# Side-chain swaps in an antibody Fv against NdhS

The target is NADH dehydrogenase subunit S (NdhS) from Thermosynechococcus: MASDLIITILPGMTVKVTNPNDTYYQFQGIVQRVTDGKVAVLFEGGNWDKLVTFQASELEPVVSTPKKKAQAKK

The starting Fv, with VH and VL each numbered sequentially: VH: QVQLVQSGAEVKKPGASVKVSCKASGYTFTSSLIHWVRQAPGQGLEWMGYILPVVGETNYHQNFKDRVTMTRDTSISTAYMELSRLRSDDTAVYYCARVDLTTDNQNIMDPWGQGTTVTVSS VL: DIVMSQSPSSLSASVGDRVTITCKSSQSVTLKDFGTNLLAWYQQKPGKSPKLLIYWADKLESGVPDRFSGSGSGTDFTLTISSLQPEDFATYYCQQYLIRYTFGQGTKLEIK

Here is the predicted structure of the unmutated complex.
């Protein structure tokens, strides 16, 4: 499992839910907290907010691979 | 020693823009969030938003999202907050504050910059 | 936004007094799956930037005197100064960081 080598989920990032069995599948939210592989994600729906905890493997960052990582391969 | 040093005081007219800088030292700039919080004279603290310097992603409070732009330059460990279409009630001290992402207390603001006074008057 | 209400808005006290400031949130600030309260306390002296005192509602930040303590959970939180010192006269803010970031309106602590 290469989940912690290429993409690190950090507080403040926007992520998308990739677990097709989850109520929030394909929703985007903001990472509030990361501890021991648990990730608390805030979903900001128009007039309300919902905080849900996921495993890191259920999420992927929405905003890009860091540009520094792409440059370092050169 | 972790430090955030902000640019100097600004006096602006209504309708102008202001850009405040926040230079970080004593830690890895890209391992943090930089928040912006303002305080009008005699008033409490008002969160404006943050930037995540490692990727440049921002999150703005709804009250500011139409007028604020937060940026950074990682080569000089500096964050910027620009507020446009200024009005007199934007007169405040503007603070930057770090959130350290390398610890379990990932959402607390410590330290804060010294503050930048922005005065908007006719 | 989660509204944070502090009480009292101001108080006067003497050196050596025990001081209690309360903070109430409009909804729970407990992160259920982690069992932590995402509530901080800051001290601000006139002309200075805020300084972090307490995080997770009851954890003392490094370098903060142990006469400061925090307690509470859910929606009701308390900052206590067990024996007030001259340098503790300041304005105190609570802040929730569960859903975005909201500060209480502040409590000004003045010398009697």
């Amino acid at each position: 499992m290469a989940s912690d080598l290429i993409i690190t989920i950090l507080p403040g990032m926007t992520v998308k839910v990739t677990n097709p069995n989850d109520t929030y599948y394909q929703f985007q939210g903001i990472v509030q907290r990361v501890t021991d592989g648990k990730v608390a994600v805030l979903f900001e729906g128009g007039n309300w907010d919902k905080l849900v905890t996921f495993q890191a493997s259920e999420l992927e960052p929405v905003v890009s691979t860091p540009k520094k990582k792409a440059q370092a391969k050169k | 020693q972790v430090q955030l040093v902000q640019s100097g005081a600004e006096v602006k007219k209504p309708g102008a823009s202001v850009k405040v800088s926040c230079k970080a030292s004593g830690y890895t700039f890209t391992s943090s969030l930089i928040h912006w919080v303002r305080q009008a004279p005699g008033q409490g603290l008002e969160w404006m938003g943050y930037i995540l310097p490692v990727v440049g992603e921002t999150n703005y409070h709804q009250n500011f999202k139409d007028r604020v732009t937060m940026t950074r330059d990682t080569s000089i460990s500096t964050a910027y907050m620009e507020l446009s279409r200024l009005r007199s009630d934007d007169t405040a001290v503007y603070y930057c504050a770090r959130v350290d992402l390398t610890t379990d207390n990932q959402n607390i603001m410590d330290p804060w910059g010294q503050g930048t006074t922005v005065t908007v008057s006719s | 936004d989660i509204v944070m209400s502090q009480s009292p808005s101001s108080l006067s006290a003497s050196v050596g007094d025990r001081v209690t400031i309360t903070c109430k949130s409009s909804q729970s600030v407990t992160l259920k799956d982690f069992g932590t309260n995402l509530l901080a306390w800051y001290q601000q002296k006139p002309g200075k930037s805020p300084k972090l005192l307490i995080y997770w509602a009851d954890k003392l930040e490094s370098g903060v005197p142990d006469r400061f303590s925090g307690s509470g959970s859910g929606t009701d939180f308390t900052l206590t100064i067990s024996s007030l010192q001259p340098e503790d006269f300041a304005t105190y803010y609570c802040q929730q960081y569960l859903i975005r970031y909201t500060f209480g309106q502040g409590t000004k602590l003045e010398i009697k």

All structures and outcomes here are computed predictions, untested by experiment.

## Trial 1

Problem. In VH V55N + T102E, neither old residue holds a steady target contact. If built, would this variant be expected to outbind the starting design?

Solution. Most likely, yes, and both swaps carry forward. VH Asn55 hydrogen-bonds to target Thr65, while VH Glu102 finds no lasting partner. An amide plausibly suits this polar loop residue better than valine, though the credit cannot be divided between the swaps.

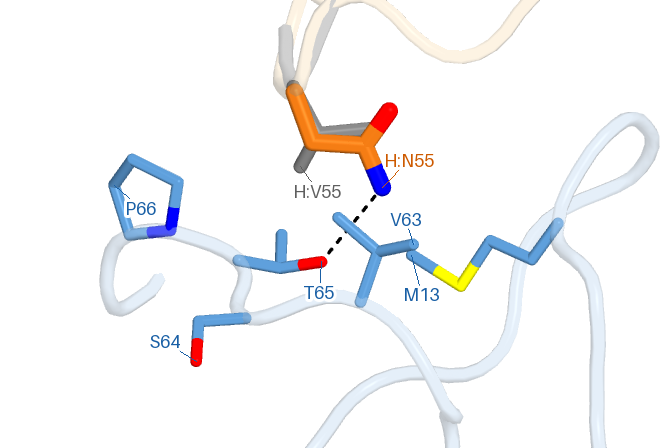
VH V55N, old side chain gray and new orange, with target Met13 and Val63 through Pro66 in blue. In every panel, a dashed line is a polar contact in that particular model; the description keeps to bonds found in a majority of the models.

## Trial 2

Problem. VH Tyr50 rests on target Gly12, and VL Leu38 on target Arg33. Could VH Y50V + VL L38F boost predicted affinity over the best design so far?

Solution. No, predicted binding drops sharply. The variant has no reliable placement on the target, so contacts cannot show which swap is responsible.

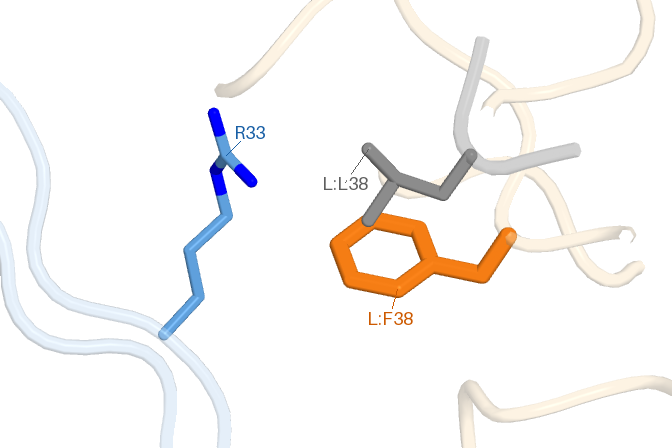
VL L38F with target Arg33.

## Trial 3

Problem. VH Gln106 lies against target Pro11 and Val34, hydrogen-bonding to the latter's backbone. VL Ile99 touches target Leu42 and Asp49. What is the expected binding consequence of VH Q106W + VL I99K?

Solution. Greatly reduced binding is predicted, with no dependable pose. Tryptophan may fail to reproduce glutamine's bond, and lysine may sit poorly against a leucine, but these effects are not separated here.

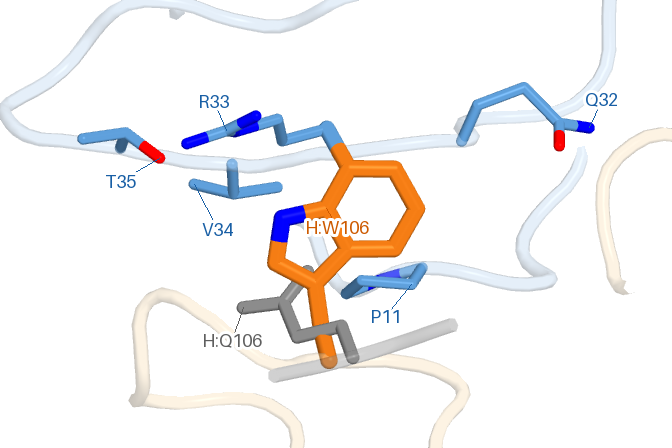
VH Q106W with target Pro11 and Gln32 through Thr35.

## Trial 4

Problem. VH Y50L alone replaces the ring resting on target Gly12. Is predicted binding up, down or flat?

Solution. Far down, and the modelled complex is uncertain. Leucine's branched shape may fit this site poorly, although the Gly12 contact hardly explains so large a loss.

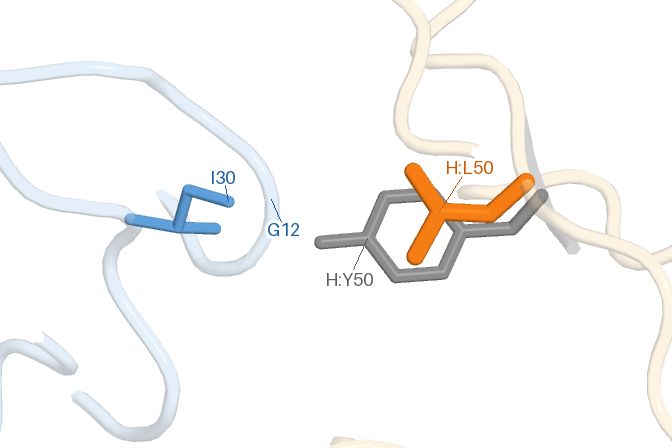
VH Y50L with target Gly12 and Ile30.

## Trial 5

Problem. VH Leu33 grazes target Pro11 and Gly12, while VH Asn107 hydrogen-bonds to target Arg33 and the Gln32 backbone. In predicted binding, is VH L33Y + N107T an improvement or a regression?

Solution. A large regression, without a trustworthy pose. Tyrosine could crowd the target, or threonine could fall short of asparagine's partners; either might suffice.

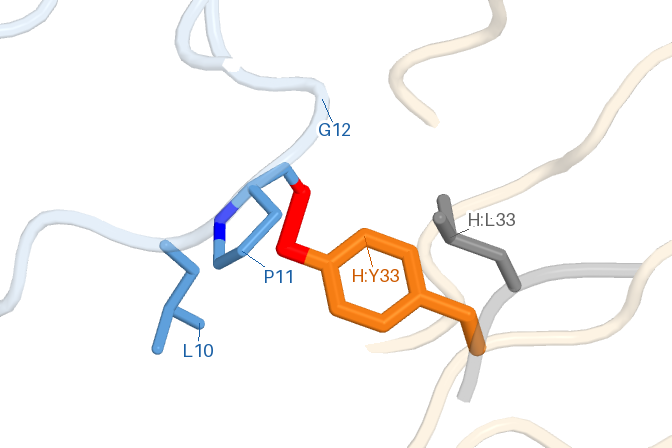
VH L33Y with target Leu10, Pro11 and Gly12.

## Trial 6

Problem. VH Asn55 hydrogen-bonds to target Thr65, and VL Leu31 brushes target Arg33 and Leu51. Would VH N55R + VL L31Q be expected to outbind the best design so far?

Solution. Probably not; it is predicted to fall far short. No clear binding arrangement emerges. Arginine's length or glutamine's polarity might be unwelcome, but the cause remains unresolved.

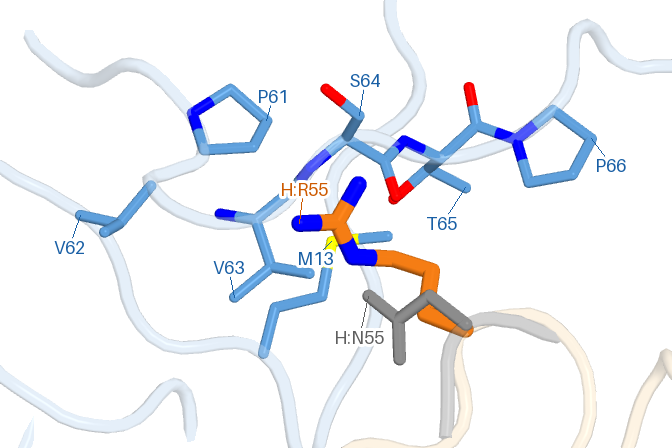
VH N55R laid onto the earlier design's pose, with target Met13 and Pro61 through Pro66.

## Trial 7

Problem. VH Glu57 touches target Met13 and Val63 and hydrogen-bonds to the side chain and backbone of target Thr14. Could VH E57Y strengthen predicted binding?

Solution. No, it likely weakens binding severely, and the predicted pose is unreliable. A carboxylate can accept hydrogen bonds from a backbone amide and a hydroxyl together, a geometry that tyrosine probably cannot match.

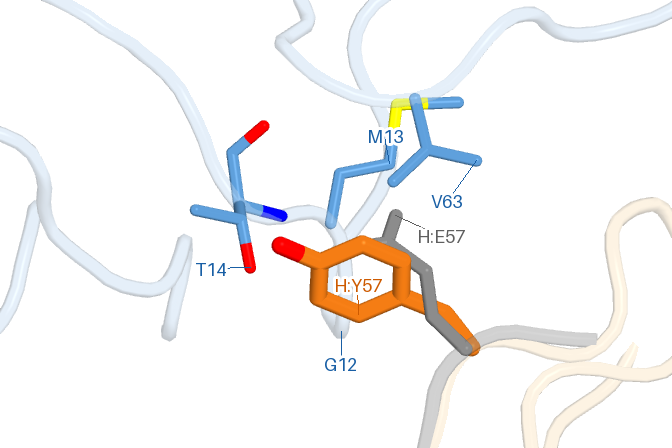
VH E57Y laid onto the earlier design's pose, with target Gly12, Met13, Thr14 and Val63.

## Trial 8

Problem. VH Asn105 has no lasting target contact, and VL Leu31 only skims target Arg33 and Leu51. How would you summarise the predicted effect of VH N105R + VL L31F?

Solution. Enhanced binding is expected, and both swaps join the best design so far. VL Phe31 settles against target Arg33 and Ala40. VH Arg105 has no steady partner, and the VH Asp104 backbone loses its hydrogen bond to target Arg33. The broad ring plausibly covers these strand residues better than leucine, though the VH swap may also contribute.

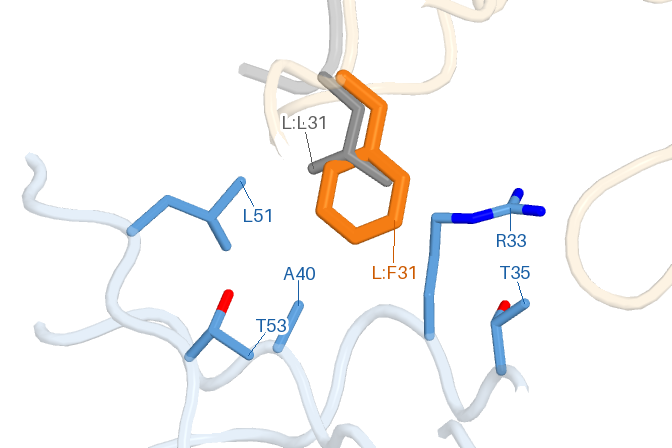
VL L31F with target Arg33, Thr35, Ala40, Leu51 and Thr53.

## Trial 9

Problem. VH Gln106 now touches target Pro11, Arg33 and Val34, still bonding to the Val34 backbone. VL Phe31 covers target Arg33 and Ala40. Up, down or flat: predicted binding after VH Q106W + VL F31L?

Solution. Steeply down. VH Trp106 keeps those neighbours and adds target Thr35, but lacks the backbone bond. VL Leu31 meets target Arg33 and Leu51. Target Arg33 loses its bond to VH Asn107 and its packing with VL Leu38, while gaining VL Phe34 as a neighbour. New packing apparently cannot repay the lost hydrogen bonds, though either swap could be costly.

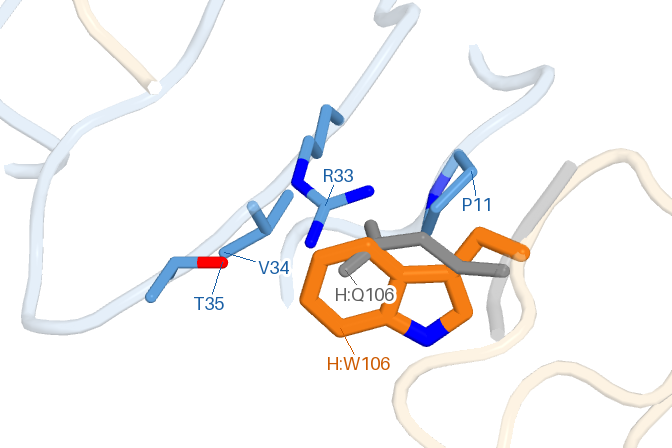
VH Q106W with target Pro11, Arg33, Val34 and Thr35.

## Trial 10

Problem. VH Asn107 hydrogen-bonds to target Arg33 and the Gln32 backbone. VL Arg100 touches target Leu42 and forms salt bridges with target Glu44 and Asp49. Does VH N107Y + VL R100Q improve or worsen predicted binding?

Solution. It is a severe regression, with no convincing pose. Neutral glutamine cannot form salt bridges, and tyrosine may be too bulky for asparagine's place. Either could explain the loss.

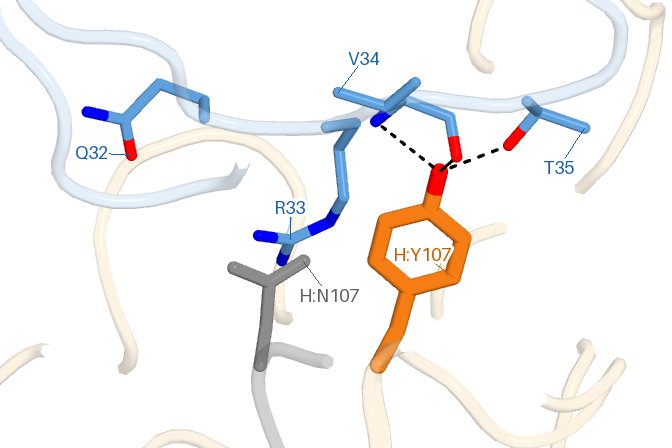
VH N107Y with target Gln32 through Thr35.

## Trial 11

Problem. VH Val54 leans on target Thr65. Assuming VH V54Y were built, would it be expected to bind more tightly than the best design so far?

Solution. Probably not; they are predicted to be about even, so valine stays. VH Tyr54 reaches target Leu10 and Met13 instead. Meanwhile VH Tyr50 loses a hydrogen bond to the target Gly12 backbone, and VH Asn55 leaves target Val63. Gains and losses may cancel.

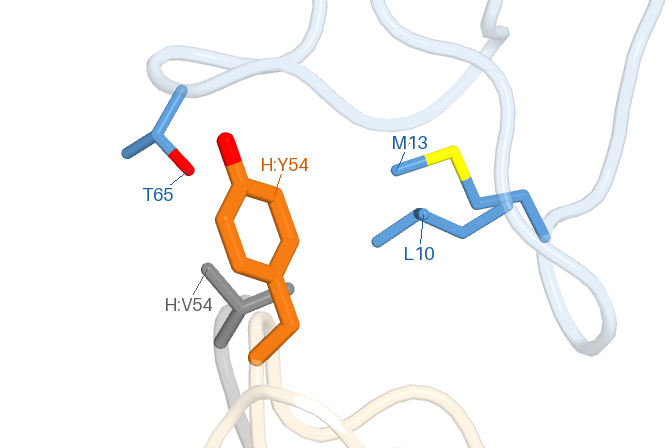
VH V54Y with target Leu10, Met13 and Thr65.

## Trial 12

Problem. VH Gln106 sits against target Pro11, Arg33 and Val34 and bonds to the Val34 backbone. Could VH Q106W by itself raise predicted affinity?

Solution. No, predicted affinity falls steeply. VH Trp106 touches target Arg33 and Thr35 without making the backbone bond, and VH Asn107 loses its bond to target Arg33. This swap alone could therefore account for trials 3 and 9, although its companions are not cleared. The strand backbone seems to need a slim polar partner.

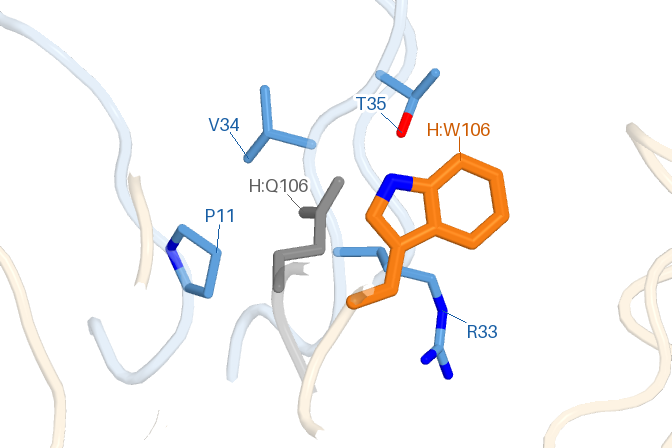
VH Q106W with target Pro11 and Arg33 through Thr35.

## Trial 13

Problem. VH Tyr50 rests on target Gly12 and bonds to its backbone, while VL Phe31 covers target Arg33 and Ala40. What does VH Y50T + VL F31E do to predicted binding?

Solution. It is essentially unaltered, and neither swap is kept. VH Thr50 has no steady target contact, and VL Glu31 only grazes target Arg33. New packing elsewhere may compensate: VH Leu33, Asn55 and Asn107 meet target Pro11, Thr65 and Arg33, respectively. Neither ring is indispensable in this combination, and the contacts do not explain why threonine is tolerated at VH 50 when leucine was not.

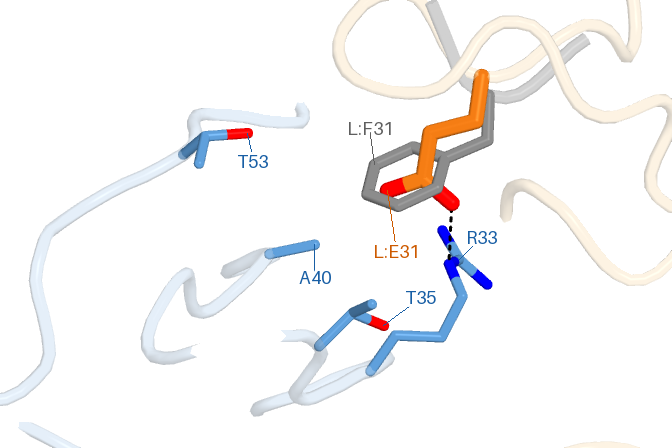
VL F31E with target Arg33, Thr35, Ala40 and Thr53.

## Trial 14

Problem. VH Asn59 lightly touches target Ile30, as VL Trp56 does target Arg33. For predicted binding, is VH N59W + VL W56D an improvement or a regression?

Solution. Neither; it performs on par and is not adopted. VH Trp59 spreads over target Ile30, Leu42 and Glu44, while VL Asp56 scarcely reaches target Arg33. The VL Tyr97 backbone gains a hydrogen bond to target Gln32, but VH Tyr50 loses its bond to target Gly12, perhaps an even trade.

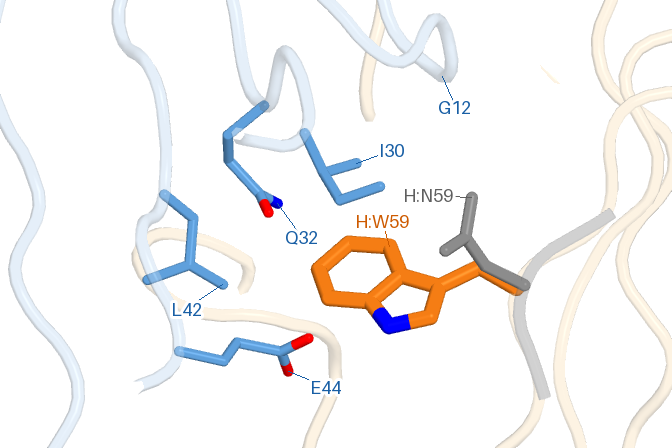
VH N59W with target Gly12, Ile30, Gln32, Leu42 and Glu44.

## Trial 15

Problem. VL Leu38 lies against target Arg33. Does predicted binding go up, go down or stay flat after VL L38E?

Solution. Up, making this the best design so far. VL Glu38 forms a salt bridge with target Arg33, which also gains packing from VL Phe34 and a hydrogen bond from VL Thr36. VH Asn107 trades its bond to target Arg33 for one to Gln32, and VH Tyr50 loses its bond to target Gly12. Pairing the arginine's positive charge, which leucine cannot do, probably drives the gain.

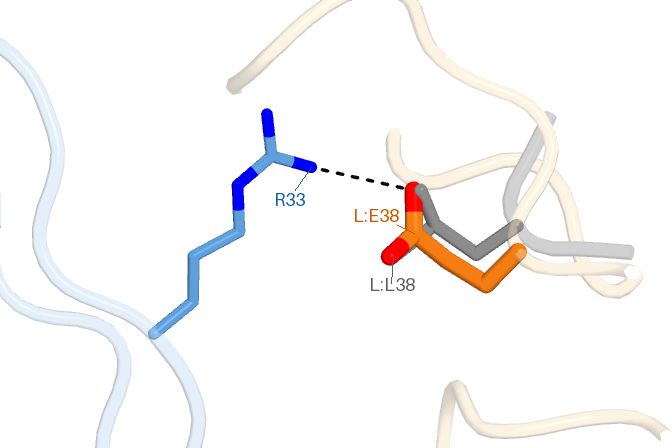
VL L38E with target Arg33.

## Trial 16

Problem. VH Tyr50 still touches target Gly12, and VL Thr36 hydrogen-bonds to target Arg33. Would VH Y50W + VL T36N be expected to outbind the best design so far?

Solution. Probably not; it is predicted to fall short. VH Trp50 contacts target Gly12 and Ile30, but VL Asn36 merely brushes target Arg33. Target Gln32 loses hydrogen bonds from VH Asn107 and VL Tyr97, and VH Val54 leaves target Thr65. The thinner polar network likely outweighs the added packing, with neither swap isolated.

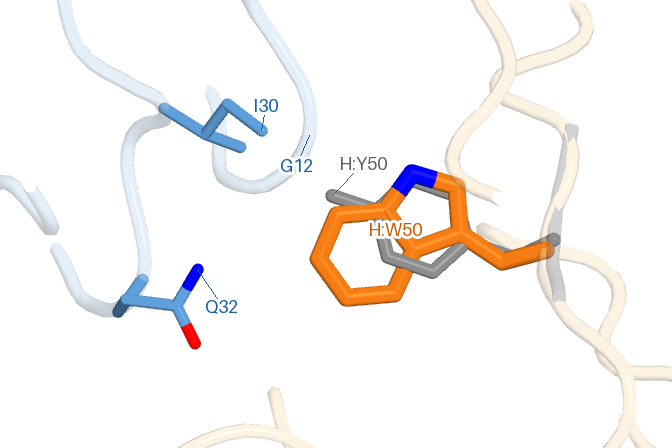
VH Y50W with target Gly12, Ile30 and Gln32.

## Trial 17

Problem. VH Glu57 hydrogen-bonds to target Thr14 and touches target Met13 and Val63, while VL Glu38 pairs with target Arg33. Could VH E57F + VL E38F boost predicted affinity?

Solution. No, a large reduction is predicted. VH Phe57 lies against target Met13, Thr14, Val62 and Val63, and VL Phe38 against target Arg33, which loses its packing with VL Phe31. The new rings supply neither the Thr14 hydrogen bonds nor the salt bridge. That probably explains the drop, though each swap's share is unknown.

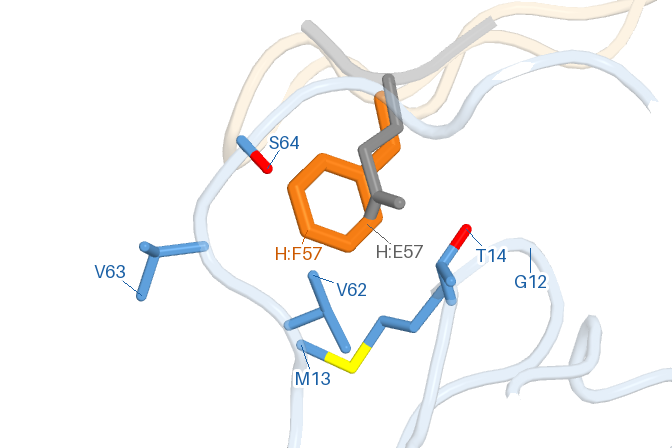
VH E57F with target Gly12 through Thr14 and Val62 through Ser64.

## The best design and what the target wants

The overall best comes from trial 15 and carries VH V55N + T102E + N105R and VL L31F + L38E. It is predicted to bind far better than the start.

Its sequences: VH: QVQLVQSGAEVKKPGASVKVSCKASGYTFTSSLIHWVRQAPGQGLEWMGYILPVNGETNYHQNFKDRVTMTRDTSISTAYMELSRLRSDDTAVYYCARVDLETDRQNIMDPWGQGTTVTVSS VL: DIVMSQSPSSLSASVGDRVTITCKSSQSVTFKDFGTNELAWYQQKPGKSPKLLIYWADKLESGVPDRFSGSGSGTDFTLTISSLQPEDFATYYCQQYLIRYTFGQGTKLEIK

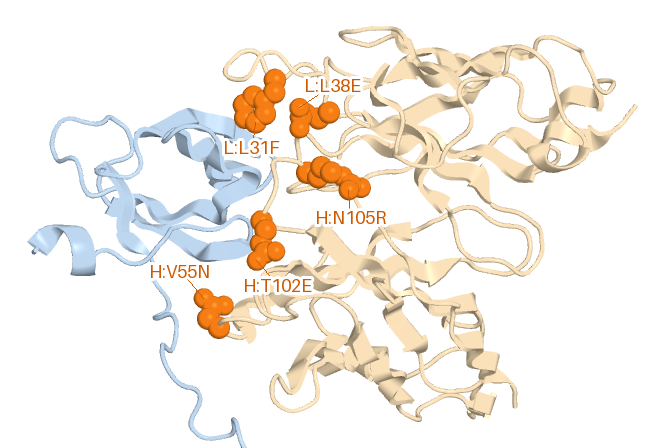
The final complex, target pale blue and binder pale orange, with side chains that differ from the start as orange spheres.

The predictions favor matched charges: glutamate at VL 38 for target Arg33, and arginine at VL 100 for target Glu44 and Asp49. Around target Arg33, the best design adds a hydrogen bond from VL Thr36 and aromatic cover from VL Phe31 and Phe34, although the ring at VL 31 was dispensable in one pairing.

They also favor polar side chains that reach the target's strand backbone: VH Glu57 at target Thr14, VH Gln106 at target Val34 and VH Asn107 at target Gln32. Single swaps support VH Glu57, VH Gln106 and VL Glu38, whereas the evidence for VH Asn107 and VL Arg100 comes only from pairs. Nonpolar contacts that were never varied round out the modelled interface, with VH Leu52 on target Met13, VH Leu101 on target Pro11, VL Leu98 on target Leu51 and VL Ile99 on target Leu42.

Tyrosine is a sound predicted choice at VH 50, where leucine fares badly but threonine is tolerated alongside VL Glu31. Larger rings at VH 54 and, in a pair, VH 59 bring no predicted gain. Above all, the predictions disfavor giving up a well-placed hydrogen bond or salt bridge for aromatic bulk, even when the ring covers more of the target.